A phenylalanine in a loop near the start of the chain marked this site on the bacterial bleomycin resistance protein, offering an aromatic ring on a surface otherwise rich in prolines and arginines. The binder set against it was a helical miniprotein of 69 residues. Every structure and binding outcome here was predicted by modelling, not measured.

Target sequence: MTIGAAIPILRIFDEAVARKFYVDYLGFTVQWEHRFEPQLPLYMRVERDQCTLDLSQHHGDGTPGTVLWIPVTDVLALHEQVHSRRDLFPLRPGIDPDGPGGPTMDVPDPFGNSLRFAQNVS

Starting binder: SLHAEILRAIIRAAEYLYNRSNAYMKPIFKSFMDDLRRAIREGPDEEDVEFGAEFFELIVREYLRERAR

Backbone model:
Amino acid sequence: MTIGAAIPILRIFDEAVARKFYVDYLGFTVQWEHRFEPQLPLYMRVERDQCTLDLSQHHGDGTPGTVLWIPVTDVLALHEQVHSRRDLFPLRPGIDPDGPGGPTMDVPDPFGNSLRFAQNVS
Amino acid sequence: SLHAEILRAIIRAAEYLYNRSNAYMKPIFKSFMDDLRRAIREGPDEEDVEFGAEFFELIVREYLRERAR
């Protein structure tokens, strides 16, 4: 018996903005989505490479202010990608060269969460 | 610049609501204000103002839903 990787659940409060940020801006793809009825809260799973996140409109799922440490192989390449998509979100995330495991880039989402992409240099 | 002045006005309004908001809304307002402050520091343009206005309205709507709960 094994325990798999954790899948963080992040609170969102607008579906269109969440899709624009996670899918269009960050390049995640939707694995699946669920809504009990059309007017009820959305629960959506998104994935890019080995990173899987759940995005939930349900009250009580997730807590704004959450920071996720997300390993990346090349944080400079991701930095270039997000800056090339400034027309979608005019964010200017910088690279902190002094992160505890190597250089990091904090990308805030529109819902109070922070994605800390960290290049593992060891 | 005019763009920076508009963003500062939005930040002041967001700060007013931040101070009156609950634990759920506070990090949302803080992250939003931090994004606008960064834009001001780095030379804001019309896209920053459009983003600020659109997302402030969105966040205010969520704030009002939370107060009605």
């Amino acid at each position: 018996m094994t325990i798999g990787a954790a899948i963080p659940i992040l609170r969102i409060f607008d579906e269109a903005v969440a899709r624009k940020f996670y899918v269009d801006y960050l390049g995640f793809t939707v694995q699946w989505e669920h809504r009990f009825e059309p007017q009820l809260p959305l629960y959506m799973r998104v994935e890019r490479d080995q990173c899987t996140l759940d995005l939930s409109q349900h009250h009580g799922d997730g807590t704004p202010g959450t920071v996720l440490w997300i390993p990346v192989t090349d944080v400079l390449a991701l930095h270039e990608q997000v800056h090339s998509r400034r027309d979608l979100f005019p964010l200017r995330p910088g690279i902190d060269p002094d992160g505890p495991g190597g250089p990091t880039m904090d990308v805030p989402d529109p819902f109070g969460n922070s994605l800390r992409f960290a290049q593992n240099v060891s | 610049s005019l763009h920076a002045e508009i963003l500062r006005a939005i930040i002041r309004a967001a700060e007013y609501l931040y101070n009156r908001s609950n634990a759920y809304m506070k990090p949302i307002f803080k992250s939003f204000m931090d994004d606008l402050r960064r834009a001001i520091r780095e030379g804001p343009d019309e896209e920053d103002v459009e983003f600020g206005a659109e997302f402030f309205e969105l966040i205010v709507r969520e704030y009002l839903r939370e107060r009605a709960r």

The binder's second helix and the loop before it lay against target Arg11, Phe13 and Pro64, while its third helix ran across target Phe13, Val17, Phe89, Pro90 and Pro110. Acidic binder residues paired with target Arg11, Arg86 and Arg92. Each design was made from the best one so far, the parent sequence, and compared with it.

The first swap, Pro44Tyr, replaced a binder loop proline that only grazed target Arg92. The design ranked about the same, so the parent sequence stayed. Tyrosine made no more of Arg92 than proline had, which suggested that the larger ring found little to do here.

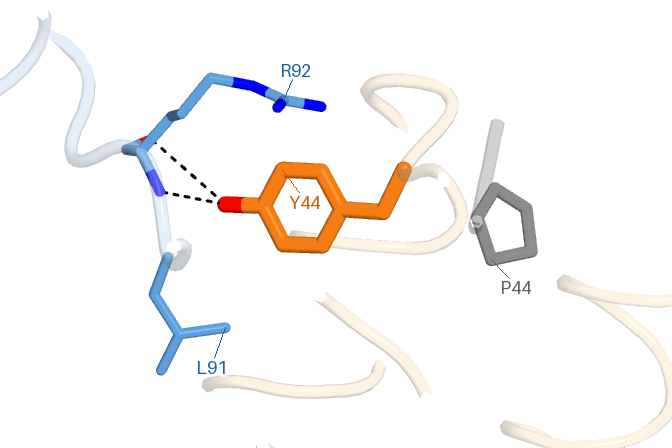
Pro44Tyr beside target Leu91 and Arg92, with the old side chain in gray, the new one in orange and target residues in blue. Throughout, dashed lines are the polar contacts of just the one model drawn; the text counts only contacts that most of the models share.

Next came Ile28Leu with Glu66Trp. In the binder's second helix, Ile28 had rested on target Phe13 and Pro64, and in the third, Glu66 had just reached target His59. The pair ranked far worse and was dropped. The binder could no longer be placed with confidence, so there were no reliable new contacts to read. Either leucine's different branching or tryptophan's bulk could have been responsible.

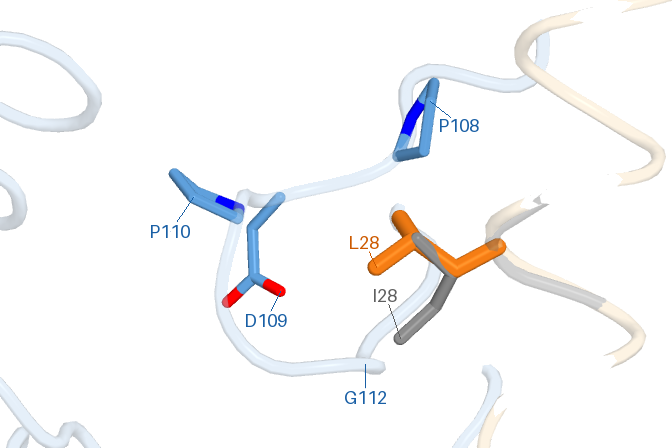
Ile28Leu, with the old binder laid onto the new pose, near target Pro108, Asp109, Pro110 and Gly112.

Asp48Gln and Phe51Tyr changed the binder's third helix, where Asp48 had formed salt bridges with target Arg86 and Arg92 and Phe51 had lain against target Phe89 and Pro90. The modelled interaction got much stronger, and this became the parent sequence. Gln48 sat against target Pro90 and hydrogen-bonded to Arg92, while Tyr51 kept the old ring's contacts and added target Leu91. A closer fit to this loop apparently outweighed the lost charge pairs, though neither swap was tested alone.

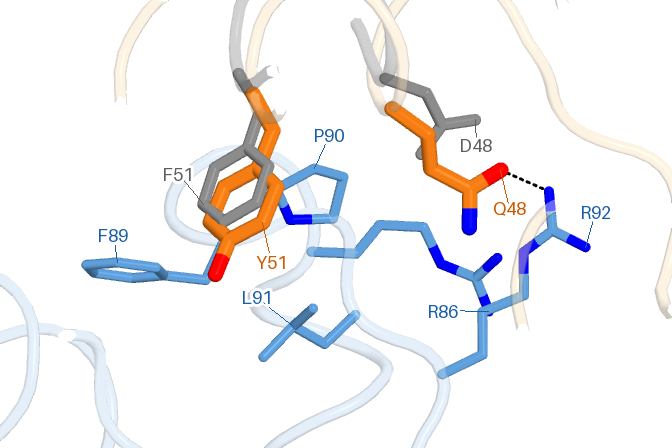
Phe51Tyr and Asp48Gln with target Arg86, Phe89, Pro90, Leu91 and Arg92.

Ala53Ile altered a third-helix position that had no lasting contact with the target. It ranked better and was carried forward. Isoleucine made no lasting contact either, so the interface did not explain the gain. Improved packing within the binder was one possibility.

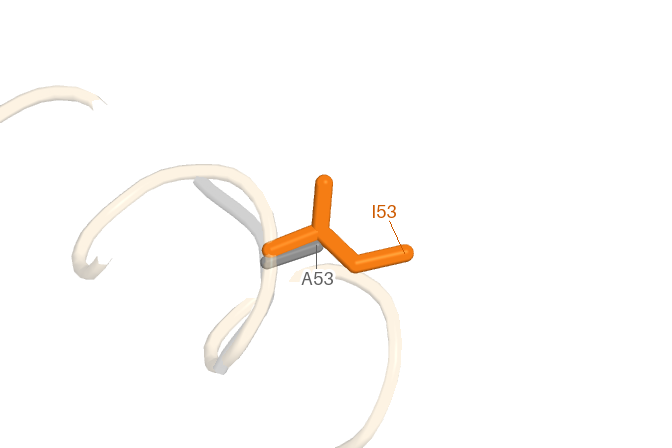
Ala53Ile, with no target residue close enough to be drawn.

Phe55Ile took an aromatic ring out of the third helix, where it had touched target Val17, Phe89 and Pro110. The ranking hardly moved, and the parent sequence was retained. Isoleucine reached only Pro110, but binder Ile28 picked up target Phe111 and binder Ile59 picked up target Phe13. Salt bridges to target Arg86 and a backbone hydrogen bond to target Arg92 disappeared, so gains and losses may have cancelled.

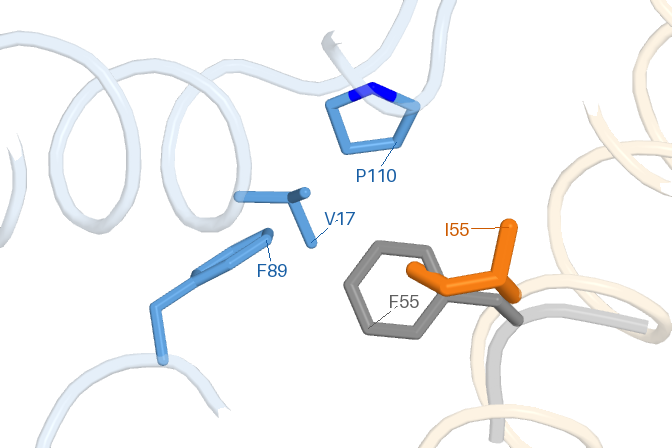
Phe55Ile against target Val17, Phe89 and Pro110.

Arg38Phe and Arg65Tyr replaced binder arginines in the second and third helices that had brushed target Pro108 and Phe13, respectively. Together they were expected to hurt a great deal, and neither was kept. Phe38 found no steady partner, whereas Tyr65 settled against target His59. New polar contacts formed with target Asp14 and His59, but the salt bridges to target Arg86 vanished, as did a hydrogen bond from binder Gln48 to the backbone of target Pro90. The binder may have shifted toward one end of the site at the other's expense.

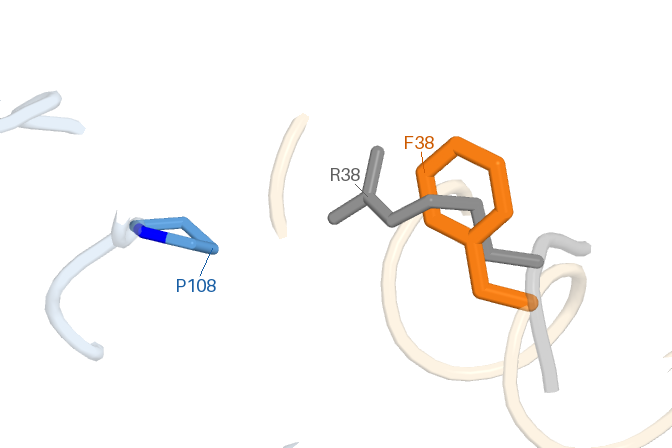
Arg38Phe near target Pro108.

Gln48Asp was then combined with Leu58Val. Binder Gln48 had hydrogen-bonded to target Arg92 and the Pro90 backbone, and Leu58, further along the same helix, had covered target Phe13, Asp14 and Val17. This design ranked far worse and was set aside. Asp48 regained its salt bridges, but binder Tyr51 lost target Leu91, and the shorter Val58 no longer reached target Val17. The restored charge pairs evidently did not make up for the lost fit, although the blame could not be divided between the swaps.

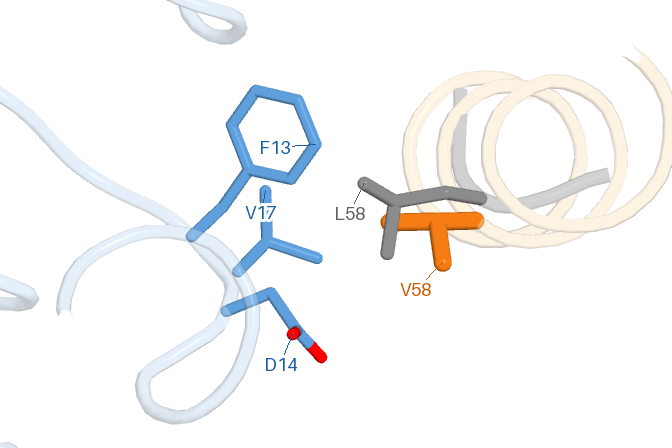
Leu58Val with target Phe13, Asp14 and Val17.

Ile28Val trimmed one carbon from the binder side chain lying on target Phe13 and Pro64. The modelled interaction got weaker, so isoleucine stayed. Valine kept both partners and even added target Phe111, but binder Tyr24 traded its packing on target Arg11 for His59 and Thr63, and binder Leu58 came off target Phe13. Isoleucine's extra bulk probably helped to seat the surrounding interface.

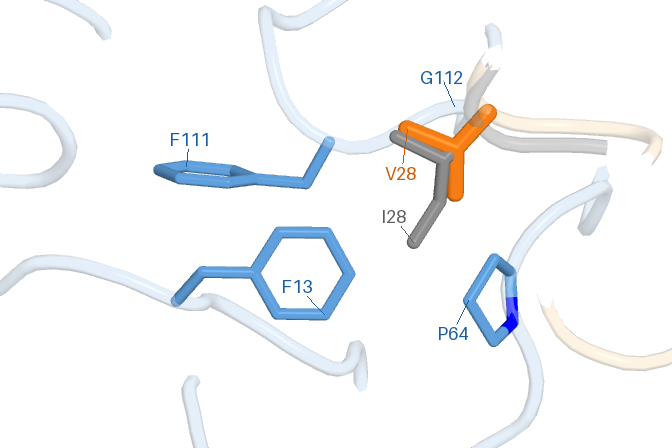
Ile28Val among target Phe13, Pro64, Phe111 and Gly112.

Asp35Gln changed a second-helix aspartate that had leaned on target Pro108. The result ranked better and became the parent sequence. Glutamine held the same contact, and binder Arg38 now packed against target Pro93. A longer, neutral side chain plausibly suited a proline surface next to the acidic target Asp109 better than a carboxylate did.

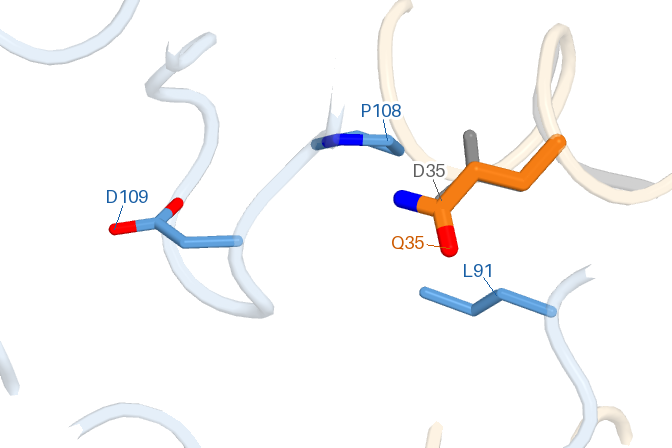
Asp35Gln beside target Leu91, Pro108 and Asp109.

Glu47Met and Arg65Tyr lay at opposite ends of the third helix. Glu47 had made only glancing contact with target Arg86 and Pro90, as Arg65 had with target Phe13. A much weaker modelled interaction followed, leaving the parent sequence in place. Met47 spread over target Asp87, Leu88 and Pro90, and Tyr65 again met target His59. However, binder Tyr24 lost its packing on target Arg11, binder Ser31 left target Gly112, and binder Gln48 lost its bond to the Pro90 backbone. Both designs containing Tyr65 had fared badly, which made it a suspect without isolating it.

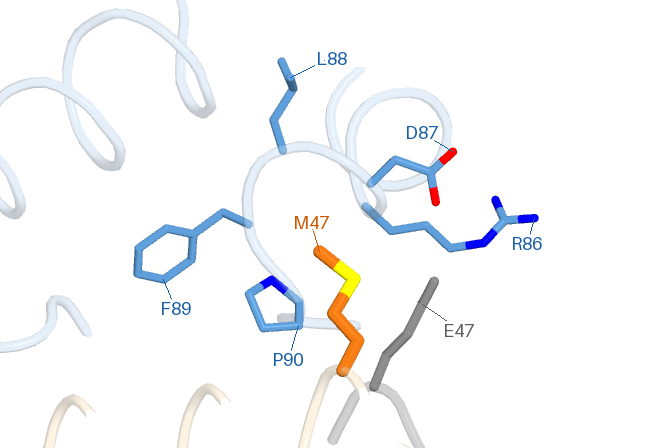
Glu47Met along target Arg86, Asp87, Leu88, Phe89 and Pro90.

Leu58Asp put a carboxylate where the binder's leucine had contacted target Phe13, Asp14 and Val17. It ranked far worse and was discarded. Asp58 sat close to the like charge of target Asp14. Binder Phe55 exchanged target Val17 and Phe89 for Phe13, and binder Tyr24 lost its hydrogen bond to target Arg11. Repulsion combined with lost hydrophobic cover was the likely cause.

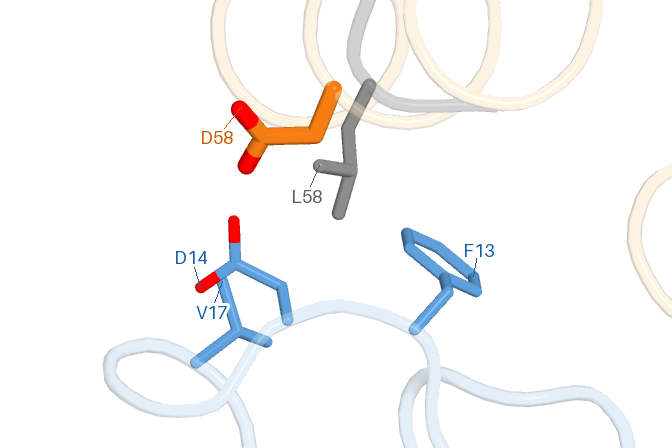
Leu58Asp with target Phe13, Asp14 and Val17.

Phe55Ile was tried on the parent sequence that now carried Gln35, with the ring still resting on target Val17, Phe89 and Pro110. The modelled interaction was essentially unchanged, and the swap was not adopted. Ile55 kept Val17 and Pro110, binder Ile28 and Ile59 gained the same partners as before, and Gln35 bonded to the backbone of target Asp109. Losing the contact with target Gly112 and the bond to the Pro90 backbone may have offset this.

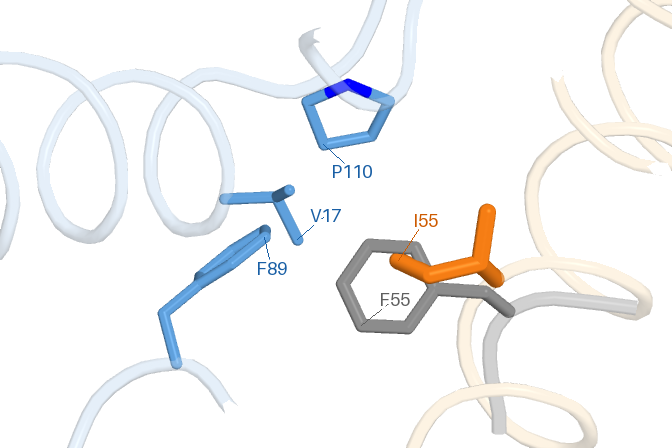
Phe55Ile near target Val17, Phe89 and Pro110.

Glu47Gln removed the charge from the binder residue that skimmed target Arg86 and Pro90. It was expected neither to help nor to hurt, and the parent sequence stood. Gln47 hydrogen-bonded to the Arg86 backbone and lay against Pro90, but binder Gln48 gave up its own bond to Pro90 and binder Ser31 left target Gly112. This looked like an even trade.

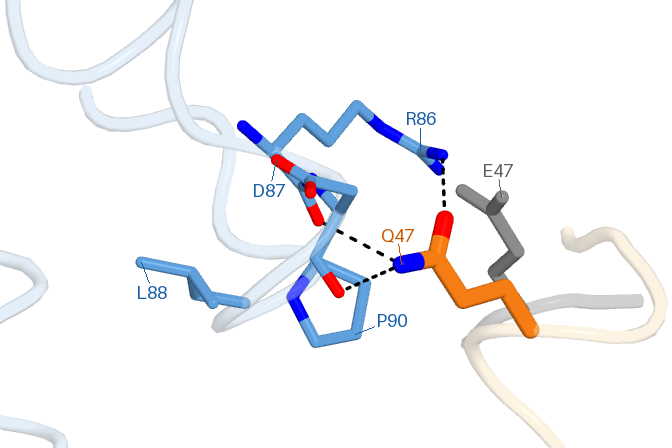
Glu47Gln beside target Arg86, Asp87, Leu88 and Pro90.

Glu47Leu and Phe55Ile were made together, replacing the glutamate at the fringe of target Arg86 and Pro90 and the ring on target Val17, Phe89 and Pro110. The design ranked better, and both swaps entered the parent sequence. Leu47 packed against Pro90 and Ile55 against Pro110. Binder Ile28 gained target Phe111 and binder Gln35 gained target Leu91, while contacts with target Gly112 and Pro93 were lost. Because Phe55Ile alone had changed little on the same parent sequence, the gain probably depended on Leu47 covering the nonpolar proline ring, either by itself or in concert with Ile55.

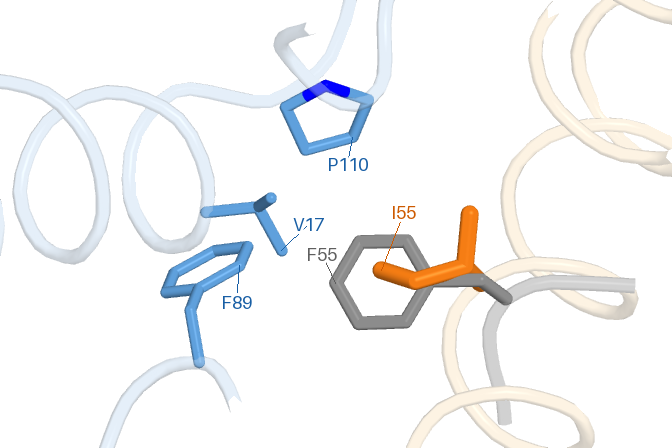
Phe55Ile with target Val17, Phe89 and Pro110.

Gln48Lys and Leu58His followed. By now binder Gln48 simply rested on target Pro90, while Leu58 still spanned target Phe13, Asp14 and Val17. The modelled interaction weakened, and the pair was left behind. Lys48 kept Pro90, and His58 hydrogen-bonded to Asp14 and held Val17 but lost Phe13. The new bond may have been poor compensation for that packing, or lysine may have been unwelcome near target Arg86 and Arg92.

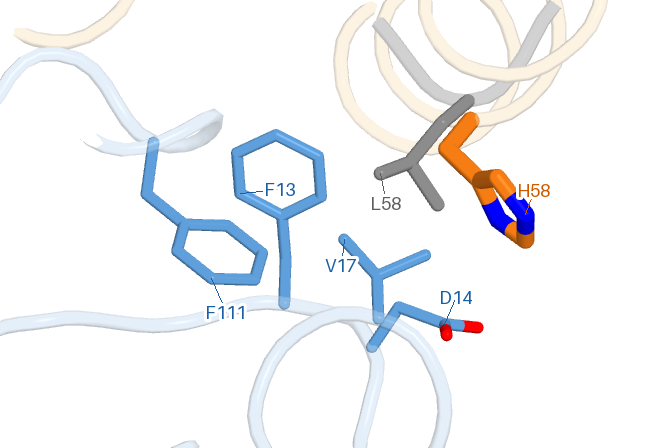
Leu58His among target Phe13, Asp14, Val17 and Phe111.

Glu42Phe replaced a second-helix glutamate that by this stage scarcely met target Arg92. It ranked level with the parent sequence, which was kept. Phe42 lay against Arg92 and hydrogen-bonded to it through its backbone, but binder Gln35 lost target Leu91, perhaps cancelling any benefit.

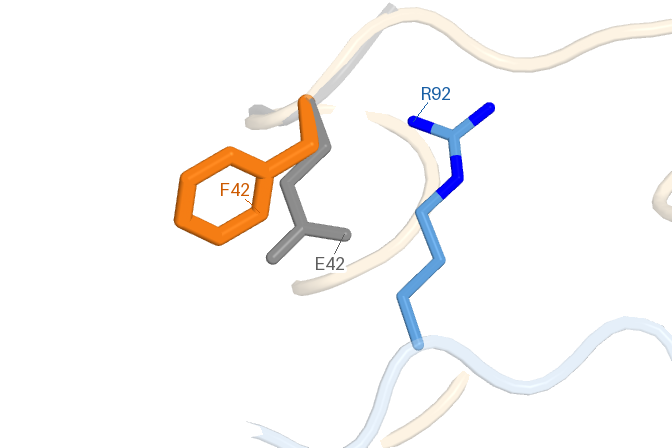
Glu42Phe next to target Arg92.

The best design overall carried Asp35Gln, Glu47Leu, Asp48Gln, Phe51Tyr, Ala53Ile and Phe55Ile. It ranked far better than the start, and its interface was predicted with confidence.

Final binder: SLHAEILRAIIRAAEYLYNRSNAYMKPIFKSFMDQLRRAIREGPDELQVEYGIEIFELIVREYLRERAR

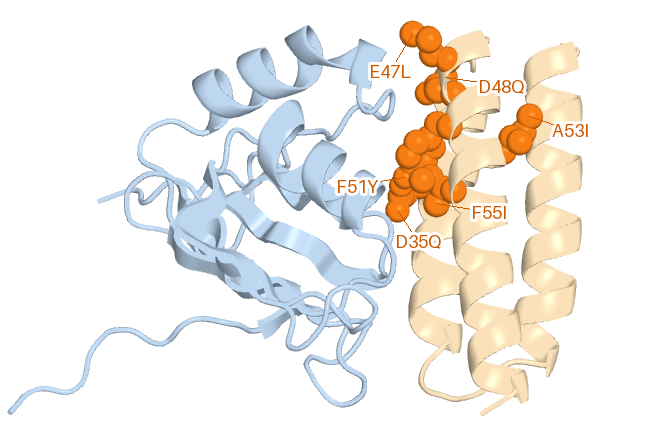
The whole final complex, with the target in pale blue, the binder in pale orange and the side chains that differ from the start as orange spheres.

The predictions favored close hydrophobic cover around target Phe13. That meant isoleucine at binder position 28 and leucine at 58, supported by Ile59, with binder Tyr24 and Glu62 holding target Arg11 nearby. Along the target loop from Phe89 to Arg92, they favored neutral side chains that packed on Pro90: leucine at binder position 47, and glutamine at 48 together with tyrosine at 51. Glutamine was also preferred to aspartate at position 35, facing target Pro108. Position 55 accepted phenylalanine or isoleucine against target Pro110, and isoleucine at 53 was expected to help without any steady target contact.

The clearest things to avoid, by these predictions, were an acid at binder position 58 beside target Asp14 and the shorter valine at 28. Valine or histidine at 58, a charge at 48 and tyrosine at 65 were suspect, though each was judged only alongside another swap. Aromatic rings at 42 and 44, near target Arg92, brought no predicted gain.